The target is a bacterial SnoaL-like domain-containing protein, with this sequence: MSLEEKIVSAVHTYLASFERKDLDAIIDLYADDCWIEDPVGSDRKVGKPALREFYQIAMDAGAKGTLESEIRVAGNEAAFAFCIEIETKKGPMTINPIDVMTFNEEGKITSMRAFFGPRNQRMV

The starting binder is a nanobody, numbered sequentially along its chain: QVQLVESGGGLVQAGGSLRLSCAASERSDDINVMGWFRQAPGKEREFVAAIDLLFATRDYADSVKGRFTISRDNNKNTISLQMNSLKPEDTAVYYCAASDFLGLLKPQEDYEHWGQGTQVTVSS

Structure prediction before any mutation:
């Protein structure tokens, strides 16, 4: 598989893993030397143990991810818009972020930054 | 309706410490972010710190990083602000604020609920 094909496959696996609550599948997409900012501007979570804590919380909140745009790939980077639905005490809430990811030559995610703010959220 | 009640303000010598608390009402089950703002006489209200109640992501204004710590109690509807190494320029009315939105929220427009404020005075 080309690097581009690996990247597209990784994004699809990433989104599908939320509803399946497949934490290992998401973590296995990442390189050992990785970090995330979710949302952009927040404290970076560095390395797989920190990411496990983060994604476990999202899965416990019932996160479901759906792609909203074509996945844009350029070199070793990708950007895509998606919808994430989570459960809150008042009911489901949607967030419409754009994720920007970087990848190593093996197609593993080395960084992820999630762009969203108040204008990208609503109660369902 | 959400009601926010601050406590812990007062007079303290420079170099000293104070701990502010903010409790949200029992009808606060739609709050996702809580934070603190402050307003000194003749100045605009400014962001101090915030915490996302689901993911425990914290953010701080540059002027307070390393000196102030925001935390949530086991009861998700109560937060505190530990203020160490206080300076005369920290003198202000401190307001608790809350939002239904998730993520990092710095502009005061992103917060729907506000407390009445508590005075912090730091003497030289």

The site spans a helix carrying target F54, I57 and A58, strands carrying I86, M93, I95 and Q121, and loops around D38–K45, T88–K90 and P118. At the start, the binder's CDR1 meets target K89 and K90, CDR2 rests on the helix, and CDR3 reaches G41, M93, I95, P118 and Q121. All structures and outcomes here come from computational prediction and may not reflect real binding. Each variant is compared with the baseline, the best design up to that point.

How does D29Y/L104D affect the binder's recognition of the target?

Predicted recognition suffers greatly, so the baseline stays. Binder D29 in CDR1 lies against target K89, and L104 in CDR3 against target G41, but the variant cannot be placed reliably. Removing an acid beside a lysine could hurt, as could adding one near the loop bearing target D38 and D43.

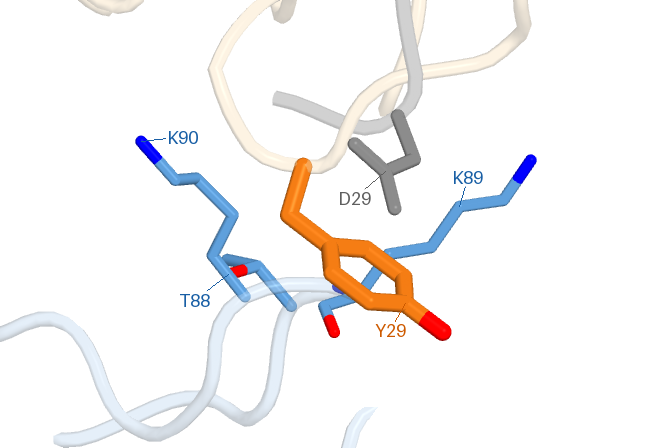
D29Y near target T88, K89 and K90, with the variant laid onto the earlier design's pose, the old side chain gray, the new one orange and target residues blue. Throughout, dashed lines are the polar contacts of just the one model drawn; the text counts only contacts that most of the models share.

Might T57Y/F101T be expected to bind more poorly?

Yes, far poorer binding is expected, and the pair is dropped. Binder T57 in CDR2 grazes target S42 and K45, while F101 in CDR3 covers target P118 and Q121. The variant's position is uncertain. Tyrosine may crowd the loop, or threonine may be too small to replace the ring.

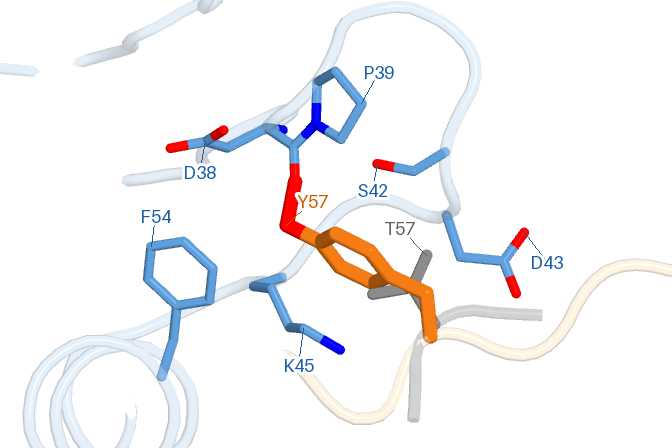
T57Y with target D38, P39, S42, D43, K45 and F54.

Does D30W/N32V leave the binder better or worse than the baseline?

Much worse, by prediction, so neither mutation is kept. In CDR1, binder D30 forms a salt bridge with target K90, and N32 brushes target M93. Tryptophan removes the charge and adds considerable bulk, but without a dependable modelled complex the cause remains open.

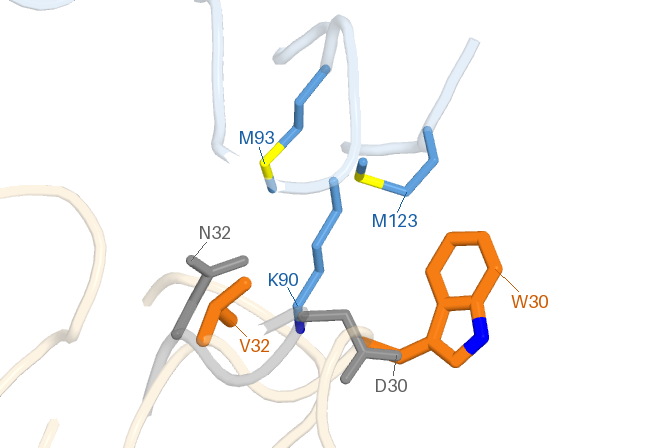
D30W/N32V with target K90, M93 and M123.

What does D30Y/F101V do to the strength of the complex?

It is predicted to weaken it, and the baseline stands. Binder Y30 still lies against target K90 but has no salt bridge. Binder V101 still meets target P118 and Q121, presumably covering less than phenylalanine does. A new hydrogen bond between the backbones of binder R58 and target D43 does not rescue the variant.

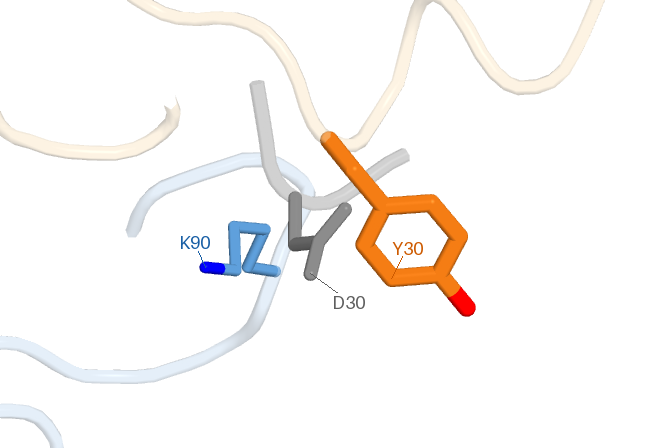
D30Y beside target K90.

Does N32L/T57S/D100E make the association less stable?

No, the modelled association becomes more stable, and this becomes the baseline. Where binder N32 only skims target M93, L32 nestles against both K90 and M93; leucine plausibly suits methionine and the hydrocarbon stem of lysine. In CDR3, binder D100 also just skims M93, whereas E100 hydrogen-bonds to target K90 through its own backbone. Binder S57 stays in light contact, now with target D38 and K45.

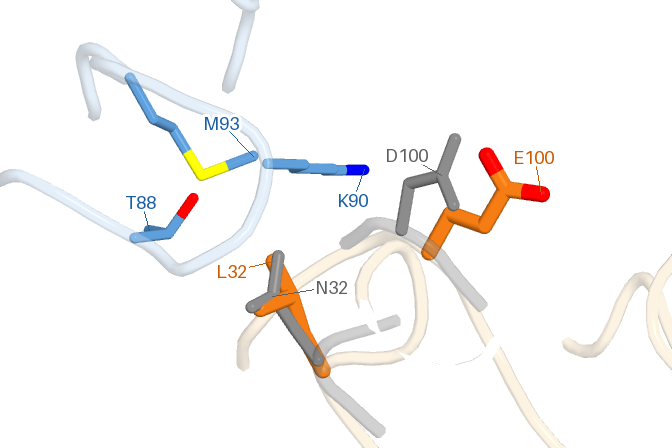
N32L and D100E with target T88, K90 and M93.

What is the effect of D29Y/G103F/D110Y on recognition?

Predicted recognition falls sharply, and all three are discarded. Binder Y29 loses the aspartate's contact with target K89. In CDR3, G103 lightly touches target P39 and F116, while F103 lies against G117 and P118. Binder Y110 meets target P118, as D110 does. The added rings find target surface, but may disturb a loop that relies on glycine's small size and flexibility.

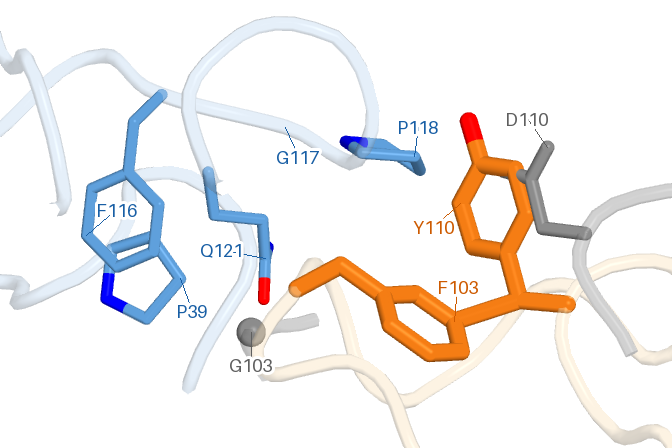
G103F and D110Y with target P39, F116, G117, P118 and Q121.

Would F55Y/D59F be expected to bind more poorly?

Yes, poorer binding is expected, so the baseline is unchanged. In CDR2, binder Y55 keeps the contacts with target F54, I57 and A58 and adds a backbone hydrogen bond to K45. Binder F59 removes a like-charge encounter with target D43 and rests on P39, G41 and S42. Salt bridges also form from binder R58 to D43 and binder E100 to target K90. These gains do not explain the decline, though a hydroxyl may be unwelcome on the nonpolar helix face.

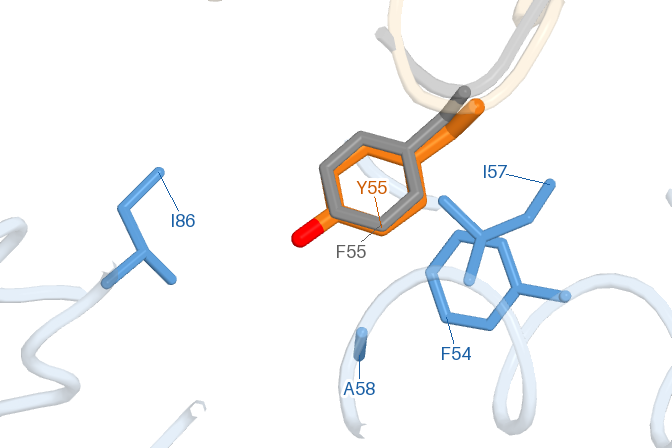
F55Y with target F54, I57, A58 and I86.

Is D29S/L54V better or worse than the baseline?

Worse, in the prediction, and it is set aside. Binder S29 only brushes target K89 and K90, where D29 sits firmly against K89. In CDR2, the shorter V54 meets target T88 instead of I57. Binder F55 trades target F54 for I86, and binder L105 and D110 both leave target P118. Although binder K106 gains a salt bridge with target D43, the binder appears to shift into a poorer fit.

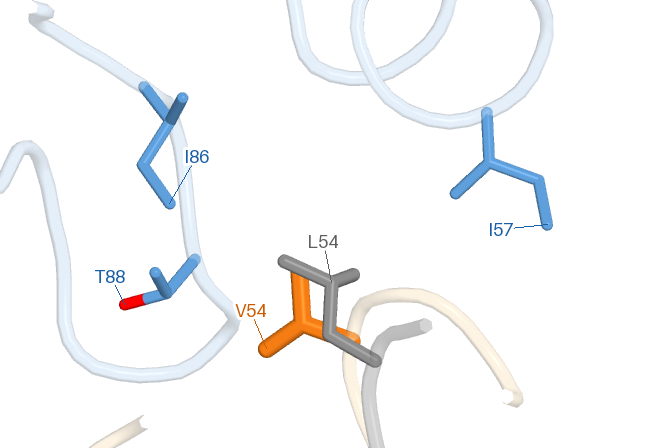
L54V with target I57, I86 and T88.

What happens to the strength of the complex with D30A/L54I/S57Q?

Nothing notable is predicted, and the baseline is retained. Binder A30 lies against target K90, which D30 by now only grazes. Binder Q57 reaches further than serine, hydrogen-bonding to the backbone of target D38 and leaning on K45. However, binder I54 merely skims target I57, A61 and I86, losing leucine's close fit on I57. Gains and losses may cancel.

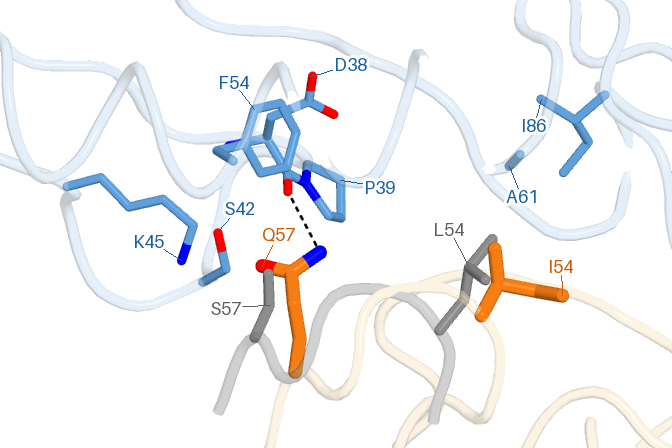
S57Q and L54I with target D38, P39, S42, K45, F54, A61 and I86.

Is the association less stable with V33S/L105P?

No, it is computed to be more stable, and both mutations join the baseline. Neither valine nor serine at binder position 33 in CDR1 holds a lasting contact, and P105 in CDR3 touches target P118 less than leucine does. The contacts offer no explanation; proline may favor a useful loop shape.

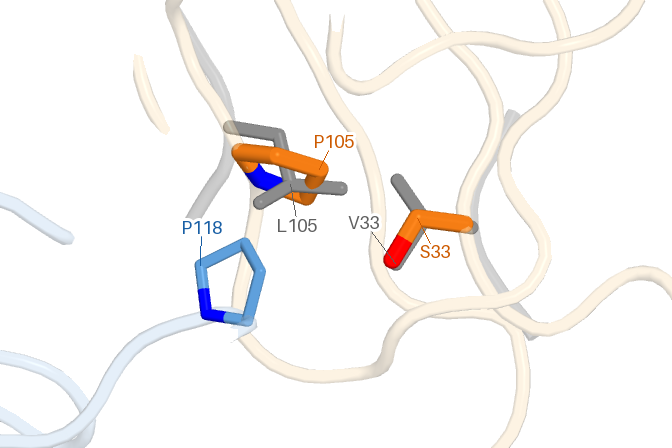
L105P and V33S, shown with target P118.

How does recognition respond to D30S/A56G?

Predicted recognition improves, giving a new baseline. Binder S30 touches target K90 as lightly as D30 does, so the acid seems dispensable in this setting. In CDR2, G56 gives up alanine's faint contact with target K45, while the backbone of nearby binder R58 gains a hydrogen bond to target D43. Glycine may let the loop settle, though its effect is not isolated.

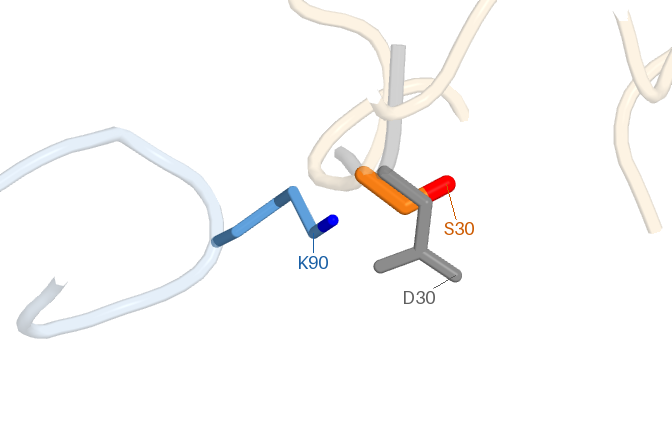
D30S beside target K90.

Might R58T/K106R bind more poorly?

No, binding is expected to be similar, and the baseline stays. Binder T58 loses arginine's salt bridge with target D43 but still hydrogen-bonds to it, and the bond between their backbones survives. In CDR3, R106 bonds to the backbone of target V40, where lysine has no regular partner. Binder I31 and Y60 gain contacts with target K89 and D43, while binder S57 and L104 lose theirs with target D38 and P39. The exchange looks roughly even.

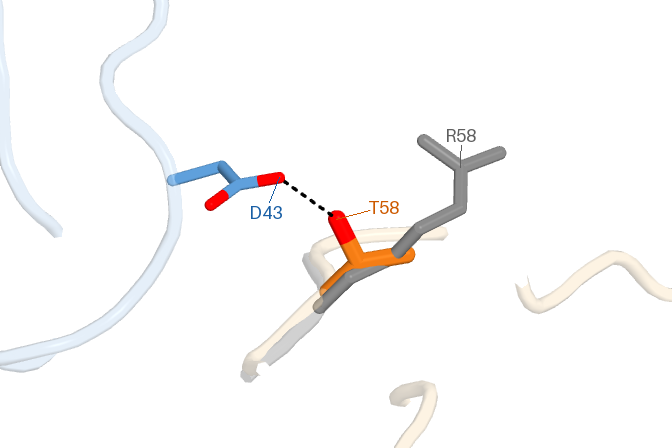
R58T beside target D43.

Does L32N/E100D come out better or worse than the baseline?

Its predicted binding is worse, so L32 and E100 remain. Restoring the original residues replaces binder L32's close fit on target K90 and M93 with a faint touch on M93. Binder D100 only grazes those two residues, losing E100's backbone hydrogen bond to K90, and binder D29 loses its backbone link to K90 too. Closer contact from binder S30 to K90 and binder L102 to M93 does not compensate. This supports the L32 and E100 pair without separating their contributions.

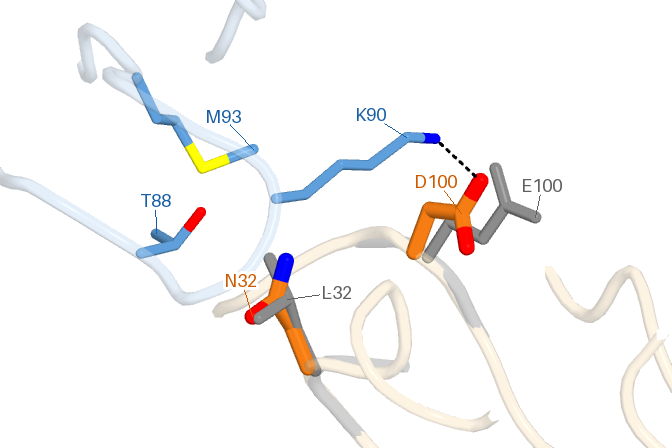
L32N/E100D with target T88, K90 and M93.

What does L104P/P107R do to the strength of the complex?

It strengthens the modelled complex, and both are carried forward. Binder P104 gives up leucine's contacts with target P39 and S42, and neither proline nor arginine at binder position 107 stays in touch with the target. Over in CDR1, the backbone of binder I31 gains a hydrogen bond to target K89. The benefit may be indirect, arising from the shape of CDR3.

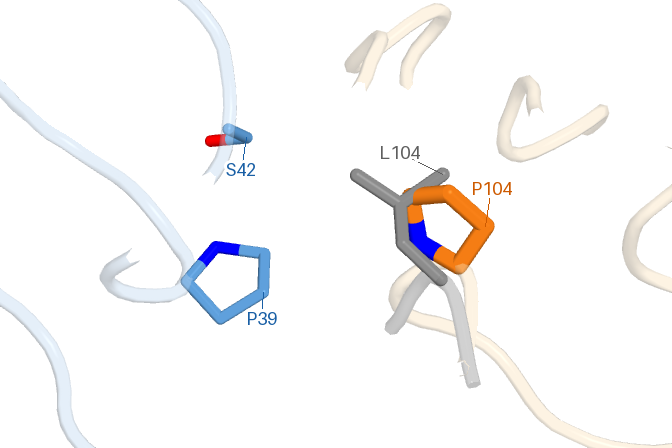
L104P with target P39 and S42.

Does F101W/L102F make the association less stable?

Yes, the predicted association is far less stable, and the baseline holds. Binder F101 lies on target P118 and Q121, and the backbone of binder L102 hydrogen-bonds to Q121. With both side chains enlarged, no trustworthy binding arrangement emerges, perhaps because this part of the site lacks room.

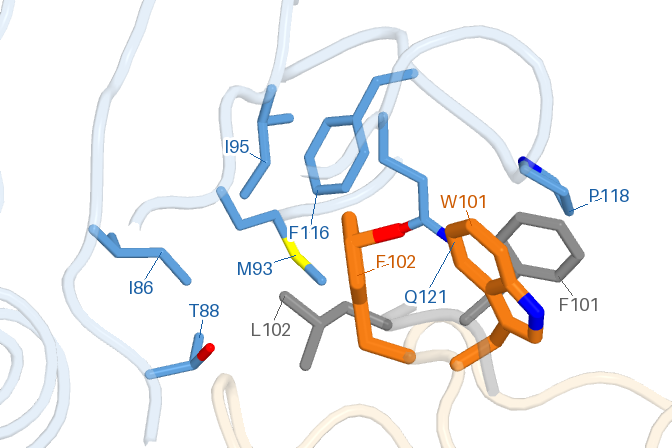
L102F and F101W with target I86, T88, M93, I95, F116, P118 and Q121.

The best design overall carries D30S/N32L/V33S/A56G/T57S/D100E/L104P/L105P/P107R. It is predicted to bind far better than the starting nanobody, with a confidently modelled interface.

Its sequence is: QVQLVESGGGLVQAGGSLRLSCAASERSDSILSMGWFRQAPGKEREFVAAIDLLFGSRDYADSVKGRFTISRDNNKNTISLQMNSLKPEDTAVYYCAASEFLGPPKRQEDYEHWGQGTQVTVSS

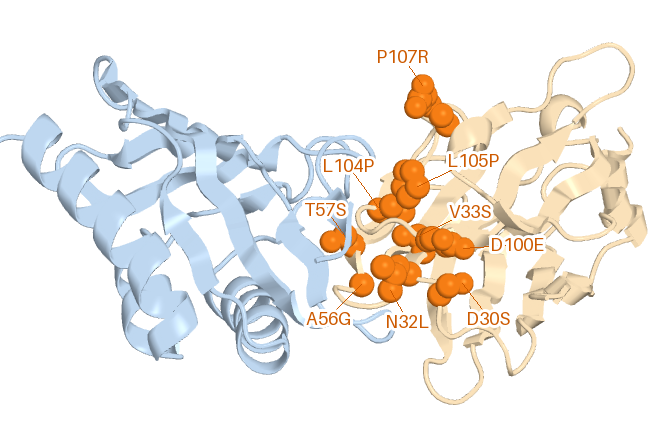
The whole final complex, with the target pale blue, the binder pale orange and side chains that differ from the start as orange spheres.

What, then, does this target want from a binder?

The predictions favor nonpolar side chains of well-matched size: binder L54 on target I57, F55 on target F54, I57, A58 and I86, L32 on target K89, K90 and M93, and F101 on target P118 and Q121, with binder D110 also against P118.

Around these, they favor hydrogen bonds from the backbones of binder I31, R58, E100 and L102 to target K89, D43, K90 and Q121, respectively. Binder S57 bonds to target D38 and K45, while binder D59 and Y60 rest on target S42 and D43. Small residues at binder 30 and 56 and prolines at 104 and 105 appear in favored variants, possibly by shaping the loops.

The predictions discourage replacing binder D29 or F101, shortening L54, and adding aromatic bulk at binder 30, 57, 102 or 103. Each of these comes paired with other mutations, so individual blame is uncertain. Extra contacts and salt bridges alone are a poor guide to predicted binding at this site.